A protein surface that mixes oily and charged side chains poses a double problem: a binder must cover the nonpolar groups without stranding charges away from water or a partner. Here that surface belongs to a winged helix-turn-helix transcriptional regulator from Nitrososphaerota, and the binder is a nanobody. All structures and binding outcomes below are computed, not measured.

Target: MSELEGSLNAISGNKVITAKRKRDDDVDTRNPNSKFIAGVIKLISDDKTRLIFNTIFLESGDSSETLRTELKLTRKQYYSRISRLIKAGLVKRQKGKYFVTAFGRVIFDSHRLLGTAIKNYWKLKAIDSLGVANDSKMPKEQRNKIIEELIDNLQLKDISLSTKF

Starting nanobody: QVQLVESGGGLVQPGGSLRLSCVASGFTVRDYNMNWFRQAPGKEREFVAGVSSNEDFTYYADSVKGRFTVSRDDAKNTVYLQMNSLKPEDTGVYYCKRRADDDDDELWGQGTQVTVSS

Predicted starting complex, target first:
């Protein structure tokens, strides 16, 4: 049933033969990961959902009712957001408790890094002016010393220092 | 052997300050989310403050926002809870907790008593 998937009224029921069978009816799939990525971004862009996610990440989930009340959500609204976090693979439920998955940790770190990058926008723009032309041949060690003095955040510094290969 | 040991509790007057320490052995605190919880007599253990691995993201219970500050000293493998403007309602046993990805890695300290009383 889940719903009508077993139905073969593909012609009359808006039932795209393949799409309605399993909820993966994304007809614009030149990049099969693009809808999943967009779904994750959309999910964490909701302020209340993001706060719930962060609280699960930082806590064991034992105080979730306190957060629900603070966010002024009904129980249905609160657990619907958690259900979506689980469906997206960011959160898992284990013996009645909620935990952030390994994927969820990566998403959490990526979101926090975006905020850090925004706070450091002008420093990052200054880095763009350092010997950007390969023909300048600025020594990598000299460039790296400037970046180390300019950027205080360790994760942002590591990204800025990365030479790839 | 993996363990957490809290210290710095004591008796303090309302409006006073205390700094709690949580020293970790057997693992590196920087790699884990580290939380403070507290338990008042006759009540359930409640979240107070936490700090995430790597990003120093912090989160506080509403009851302590603006008064408490959680921090981490990687060189000493220690997590701190600076408690200012203490109230009688802050009285309880304060526990340090290592947040795990599942129940199997959860680690609690033995707790330190904080009493706010005139």
């Amino acid at each position: 049933m889940s719903e009508l998937e077993g139905s073969l009224n593909a012609i009359s029921g808006n039932k795209v033969i393949t799409a309605k069978r399993k909820r993966d009816d994304d007809v614009d799939t030149r990049n099969p990961n693009s809808k999943f990525i967009a779904g994750v971004i959309k999910l964490i862009s909701d302020d209340k959902t993001r706060l719930i996610f962060n609280t699960i990440f930082l806590e064991s989930g034992d105080s979730s009712e306190t957060l629900r009340t603070e966010l002024k959500l009904t129980r249905k609204q609160y657990y619907s957001r958690i259900s979506r976090l689980i469906k997206a693979g960011l959160v898992k439920r284990q013996k009645g408790k909620y935990f952030v998955t390994a994927f969820g940790r990566v998403i959490f770190d990526s979101h926090r890094l975006l905020g850090t990058a925004i706070k450091n926008y002008w420093k990052l723009k200054a880095i763009d002016s350092l010997g950007v032309a390969n023909d300048s041949k600025m020594p990598k060690e000299q460039r790296n010393k400037i970046i180390e003095e300019l950027i205080d955040n360790l994760q942002l510094k590591d990204i800025s220092l990365s030479t790839k290969f | 052997q993996v363990q957490l040991v809290e210290s710095g509790g004591g008796l303090v007057q309302p409006g006073g300050s205390l700094r709690l320490s949580c020293v970790a052995s057997g693992f590196t605190v920087r790699d884990y989310n580290m939380n403070w919880f507290r338990q008042a007599p006759g009540k359930e253990r409640e979240f107070v403050a936490g700090v995430s691995s790597n990003e120093d993201f912090t989160y506080y219970a509403d009851s302590v926002k603006g008064r408490f500050t959680v921090s981490r000293d990687d060189a000493k493998n220690t997590v701190y809870l600076q408690m200012n403007s203490l109230k009688p309602e802050d009285t309880g046993v304060y526990y340090c907790k290592r947040r795990a990805d599942d129940d199997d890695d959860e680690l609690w300290g033995q707790g330190t008593q904080v009493t706010v009383s005139s």

Residues are numbered sequentially along each chain, not by an antibody scheme. Each mutant is made from the reference, the best design so far, and compared with it.

## Mutant 1: F57M and D103N

Would F57M in CDR2 and D103N in CDR3 be worth keeping?

Prediction: No, binding declines. The binder trades an aromatic ring for a flexible chain and loses a negative charge. Neither the starting design nor this mutant docks convincingly, so contacts cannot say why.

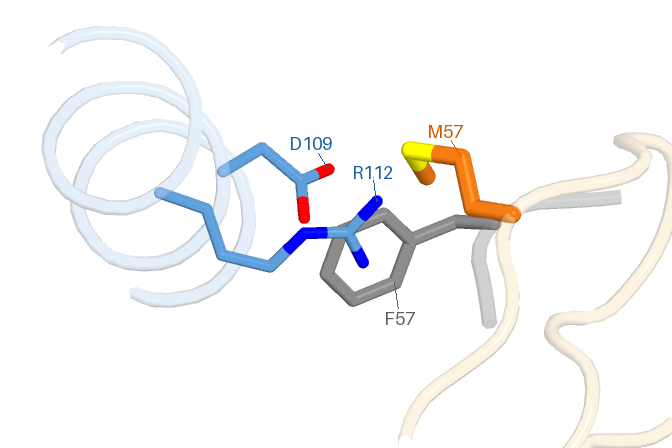
F57M near target D109 and R112, with the old binder overlaid on the new pose (old side chain grey, new orange, target residues blue). The close-ups each come from a single predicted structure, whose polar contacts are dashed; some don't hold up in repeat predictions, and the text doesn't count them.

## Mutant 2: V51W and D101Y

If the binder carried V51W in CDR2 and D101Y in CDR3, would it bind more strongly?

Prediction: No, binding would weaken. Both replacements add aromatic surface, but there is no dependable pose to show the target burying it.

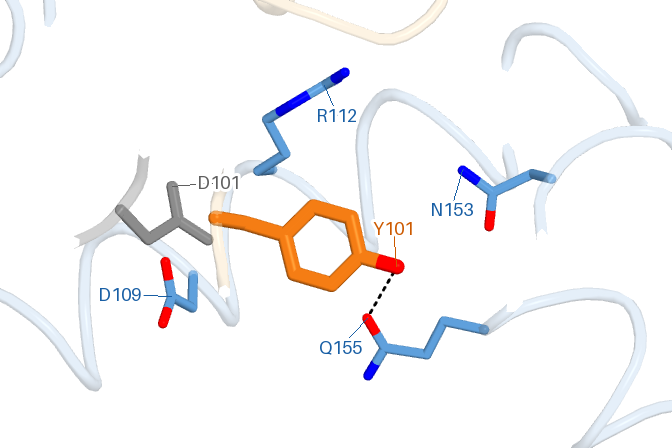
D101Y near target D109, R112, N153 and Q155, with the old binder overlaid on the new pose.

## Mutant 3: S52V and D103Q

Does combining S52V in CDR2 with D103Q in CDR3 weaken or strengthen the association?

Prediction: It weakens it. A hydroxyl and a charge disappear, and the binder's placement stays uncertain.

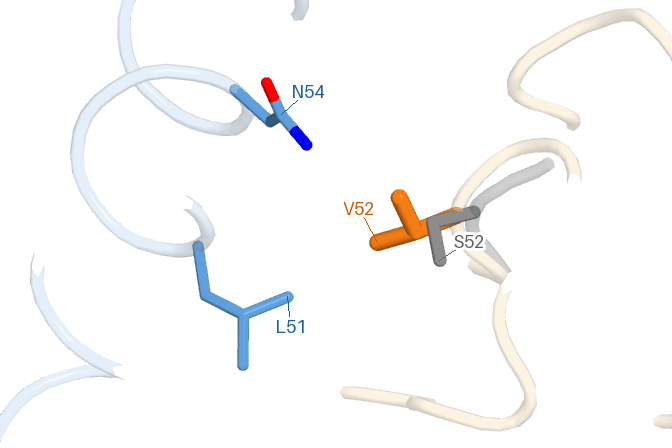
S52V near target L51 and N54, with the old binder overlaid on the new pose.

## Mutant 4: N33F and R99T

Do N33F in CDR1 and R99T in CDR3 favour binding or disfavour it?

Prediction: They disfavour it. An amide becomes a nonpolar ring and a long cation becomes short and neutral, but no trustworthy contacts show which matters.

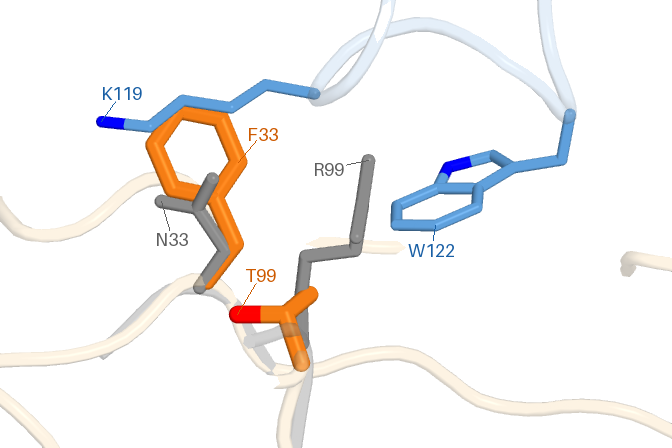
R99T and N33F near target K119 and W122, with the old binder overlaid on the new pose.

## Mutant 5: G50F and Y59V

Could G50F and Y59V, both in CDR2, cost the binder some grip?

Prediction: Yes, the grip loosens. One position gains a ring while another loses one. With the docking unresolved, the cause remains open.

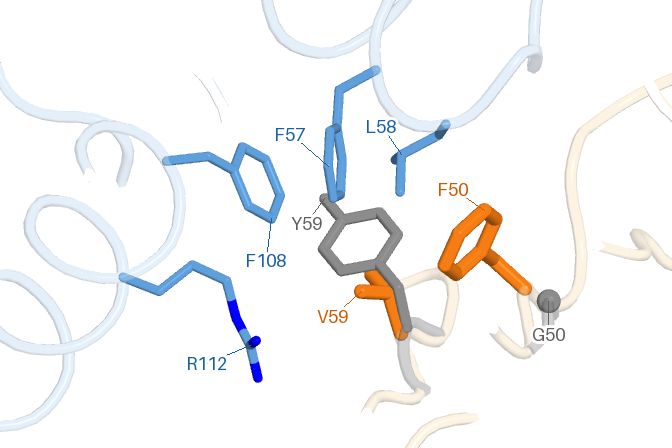
Y59V and G50F near target F57, L58, F108 and R112, with the old binder overlaid on the new pose.

## Mutant 6: N33F and R99S

Where does N33F land relative to the reference when paired with R99S?

Prediction: Below it, again without a settled pose. Both this mutant and mutant 4 add the ring and remove the arginine, so those effects cannot be separated.

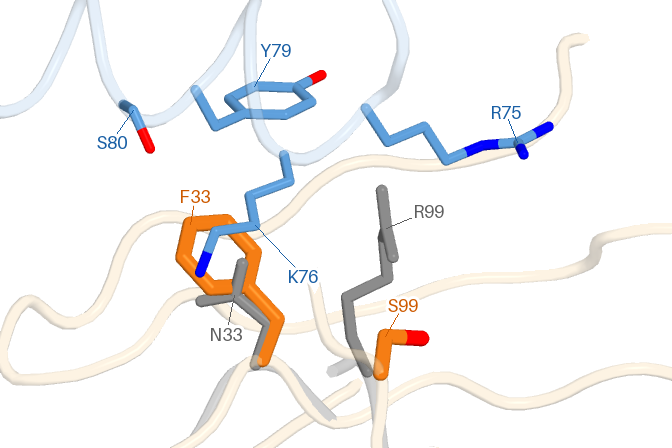
R99S and N33F near target R75, K76, Y79 and S80, with the old binder overlaid on the new pose.

## Mutant 7: R99G and E106D

Would the CDR3 replacements R99G and E106D be worth adopting?

Prediction: No, binding declines. Glycine frees the backbone and aspartate shortens an acid's reach, though the modelled complex is too uncertain to blame either.

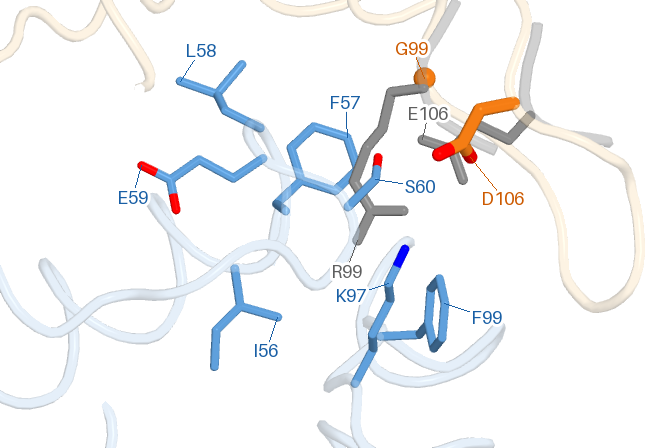
R99G and E106D with target I56, F57, L58, E59, S60, K97 and F99.

## Mutant 8: R30T and G50K

Would binding get stronger with R30T in CDR1 and G50K in CDR2?

Prediction: No, it would weaken instead. In effect a positive charge moves between loops, and no reliable interface emerges.

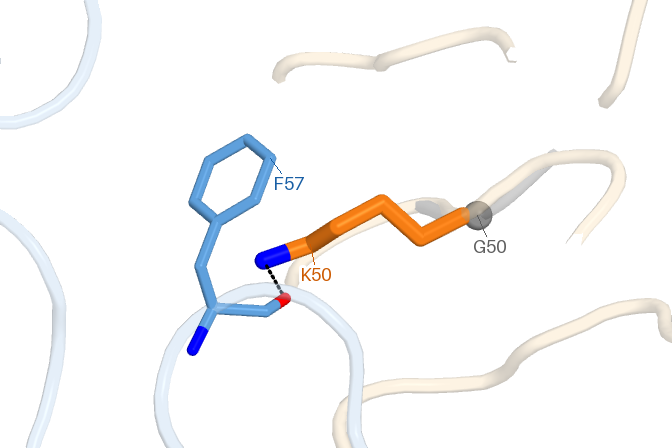
G50K near target F57, with the old binder overlaid on the new pose.

## Mutant 9: V51I and R99N

Do V51I in CDR2 and R99N in CDR3 weaken or strengthen the association?

Prediction: They weaken it. Isoleucine adds just one carbon, while asparagine removes a charge, but the ill-defined pose offers no explanation.

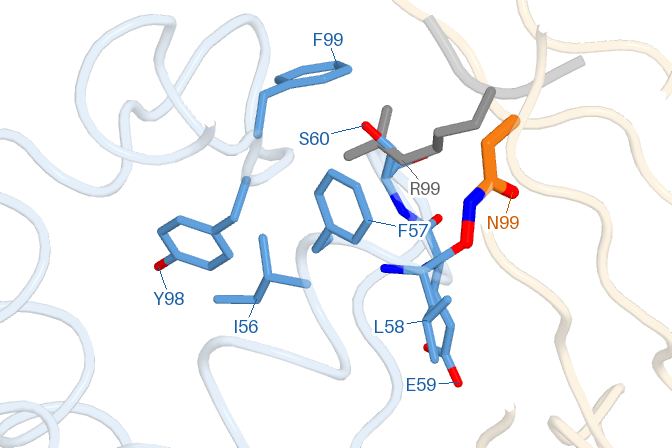
R99N with target I56, F57, L58, E59, S60, Y98 and F99.

## Mutant 10: V51L and A100S

Do V51L in CDR2 and A100S in CDR3 favour or disfavour binding?

Prediction: They disfavour it. Both replacements are chemically mild, and no credible contacts account for the loss. The starting design remains the reference.

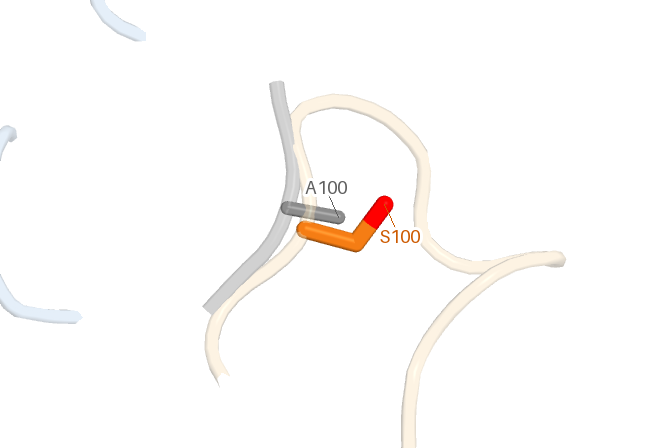
A100S, with no target residue close enough to draw.

## Mutant 11: D56S and D101Y

Could D56S in CDR2 and D101Y in CDR3 cost the binder some grip?

Prediction: No, the grip tightens greatly, and this mutant becomes the reference. Binder Y101 rests against target F57 and R105, while binder S56 grazes target F108 and R112. Tyrosine suits such neighbours, since its ring can lie against both an aromatic group and an arginine.

The old aspartates have no reliable contacts for comparison. D101Y also appears in the weaker mutant 2, so its accompanying replacement seems to matter, and the credit here belongs to the pair.

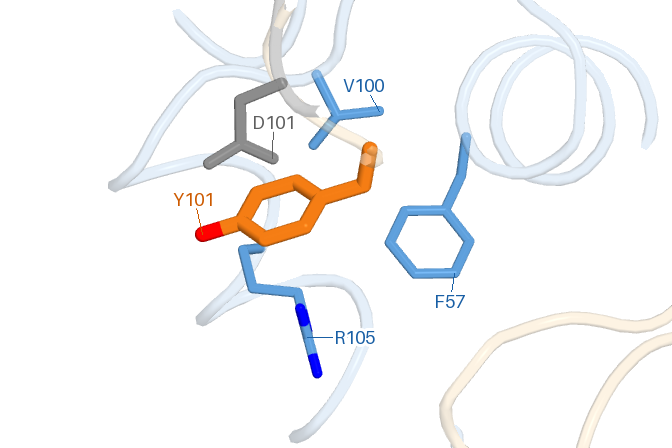
D101Y with target F57, V100 and R105.

## Mutant 12: S53D and R99K

Where does adding S53D in CDR2 and R99K in CDR3 put the binder relative to the reference?

Prediction: Above it, so both are carried forward. Binder S53 only brushes target F57 and R105, whereas D53 forms a salt bridge with that arginine. Binder K99 keeps the hydrogen bond that R99 makes to target S60, but its packing moves from target E59, S60 and F99 to F57, L58 and E59.

Elsewhere, binder A100 gains a backbone hydrogen bond to target S60 and packing against target K97. In exchange, binder Y101 loses its packing, binder K65 loses a salt bridge to target E70, and the K97 residues of the two chains bring like charges close. The new contacts plausibly outweigh these costs, though neither replacement is tested alone.

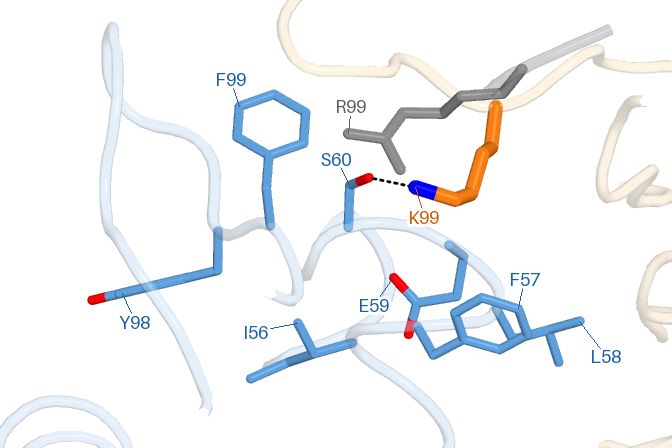
R99K with target I56, F57, L58, E59, S60, Y98 and F99.

## Mutant 13: S56F and A100G

Would S56F in CDR2 and A100G in CDR3 be worth keeping?

Prediction: No, binding declines sharply. In the reference, binder S56 touches target R112 and hydrogen-bonds to it; F56 keeps only the packing. Binder A100 lies against target K97 and F99 and bonds through its backbone to target S60, whereas G100 makes no lasting contact.

Salt bridges appear from binder K65 and D103 to target E70 and K97, respectively, but apparently cannot compensate. The missing hydroxyl, a floppier CDR3, or both may be responsible.

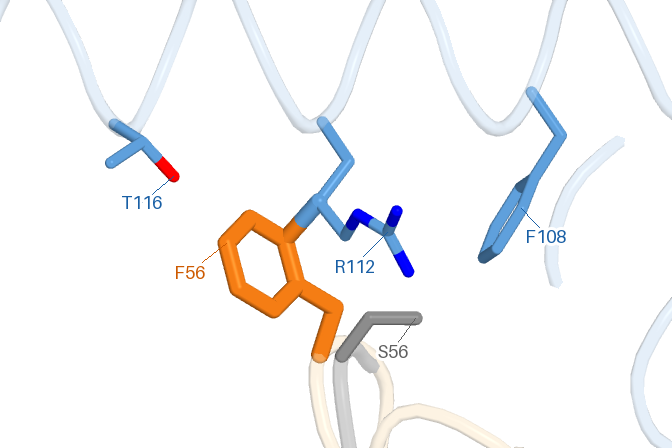
S56F with target F108, R112 and T116.

## Mutant 14: N33W and V51Y

If the binder carried N33W in CDR1 and V51Y in CDR2, would binding get stronger?

Prediction: No, it would be far weaker. Binder N33 touches target F57 and L58 and hydrogen-bonds to the backbone of that F57. W33 keeps the packing and reaches target F108, but loses the bond. Binder V51 skims target L58, while Y51 finds no steady partner.

The pose also shifts, and binder S52 and S56 lose their packing against target F57 and R112, respectively. The added bulk may disturb a fit that suits smaller residues.

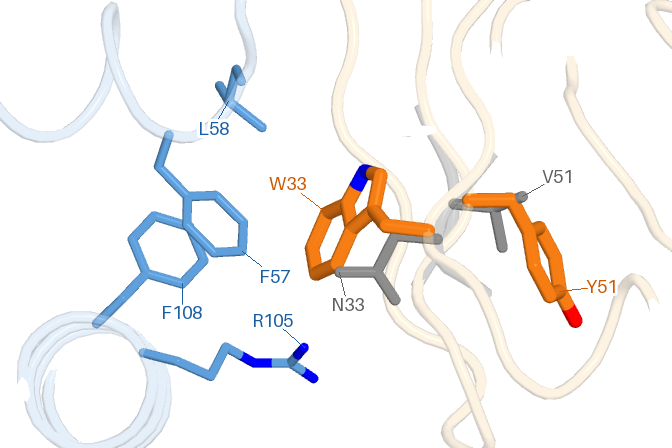
N33W and V51Y near target F57, L58, R105 and F108, with the old binder overlaid on the new pose.

## Mutant 15: Y59L and A100S

Do Y59L in CDR2 and A100S in CDR3 weaken or strengthen the association?

Prediction: They weaken it. Binder Y59 lies against target L51, T55 and L67 and hydrogen-bonds to target E70. L59, shorter and lacking a hydroxyl, contacts only target T55 and L58. Binder S100 merely grazes target S60 and F99, without alanine's packing or backbone hydrogen bond. Either loss could explain the decline.

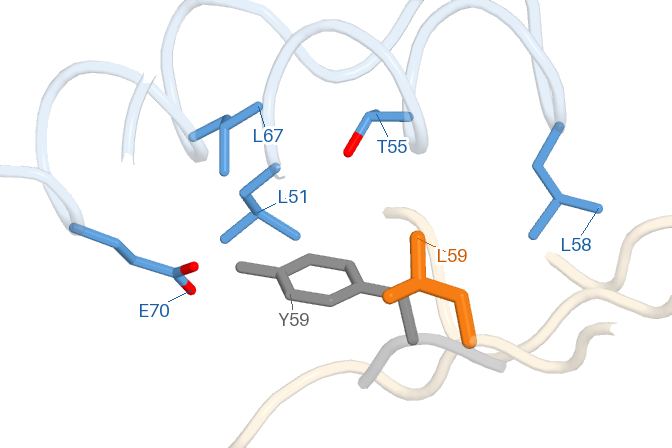
Y59L with target L51, T55, L58, L67 and E70.

## What this target wants

The best design is mutant 12, carrying S53D, D56S, R99K and D101Y. It is predicted to bind far better than the start, with moderate confidence in its interface.

Final nanobody: QVQLVESGGGLVQPGGSLRLSCVASGFTVRDYNMNWFRQAPGKEREFVAGVSDNESFTYYADSVKGRFTVSRDDAKNTVYLQMNSLKPEDTGVYYCKRKAYDDDDELWGQGTQVTVSS

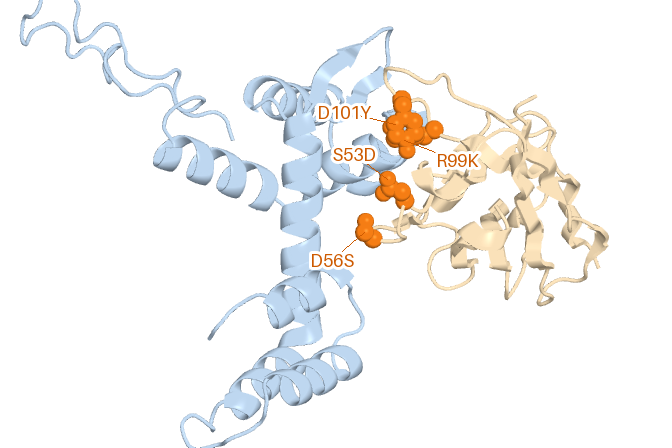
The final complex, with the target pale blue, the binder pale orange and side chains that differ from the start as orange spheres.

The predictions favour aromatic cover for the target's helical surface. Binder F57 lies against target L51, N54, L58 and F108, and binder Y59 combines packing with a hydrogen bond. Small amides, binder N33 and N35, bond to the target backbone at F57 and L58.

Around this centre, they favour matched polar groups: an acid at binder position 53 for target R105, a small hydroxyl at 56 for target R112, and lysine at 99 followed by alanine at 100 for target S60 and its neighbours. Binder K97, D102 and E106 add salt bridges to target D62, K92 and K97, respectively. Binder Y101 is retained, but its final role is unclear.

They argue against large rings at binder positions 33, 51 and 56, against shrinking Y59, and against glycine or serine at 100. Because every replacement comes in a pair, these preferences for individual positions remain inferences.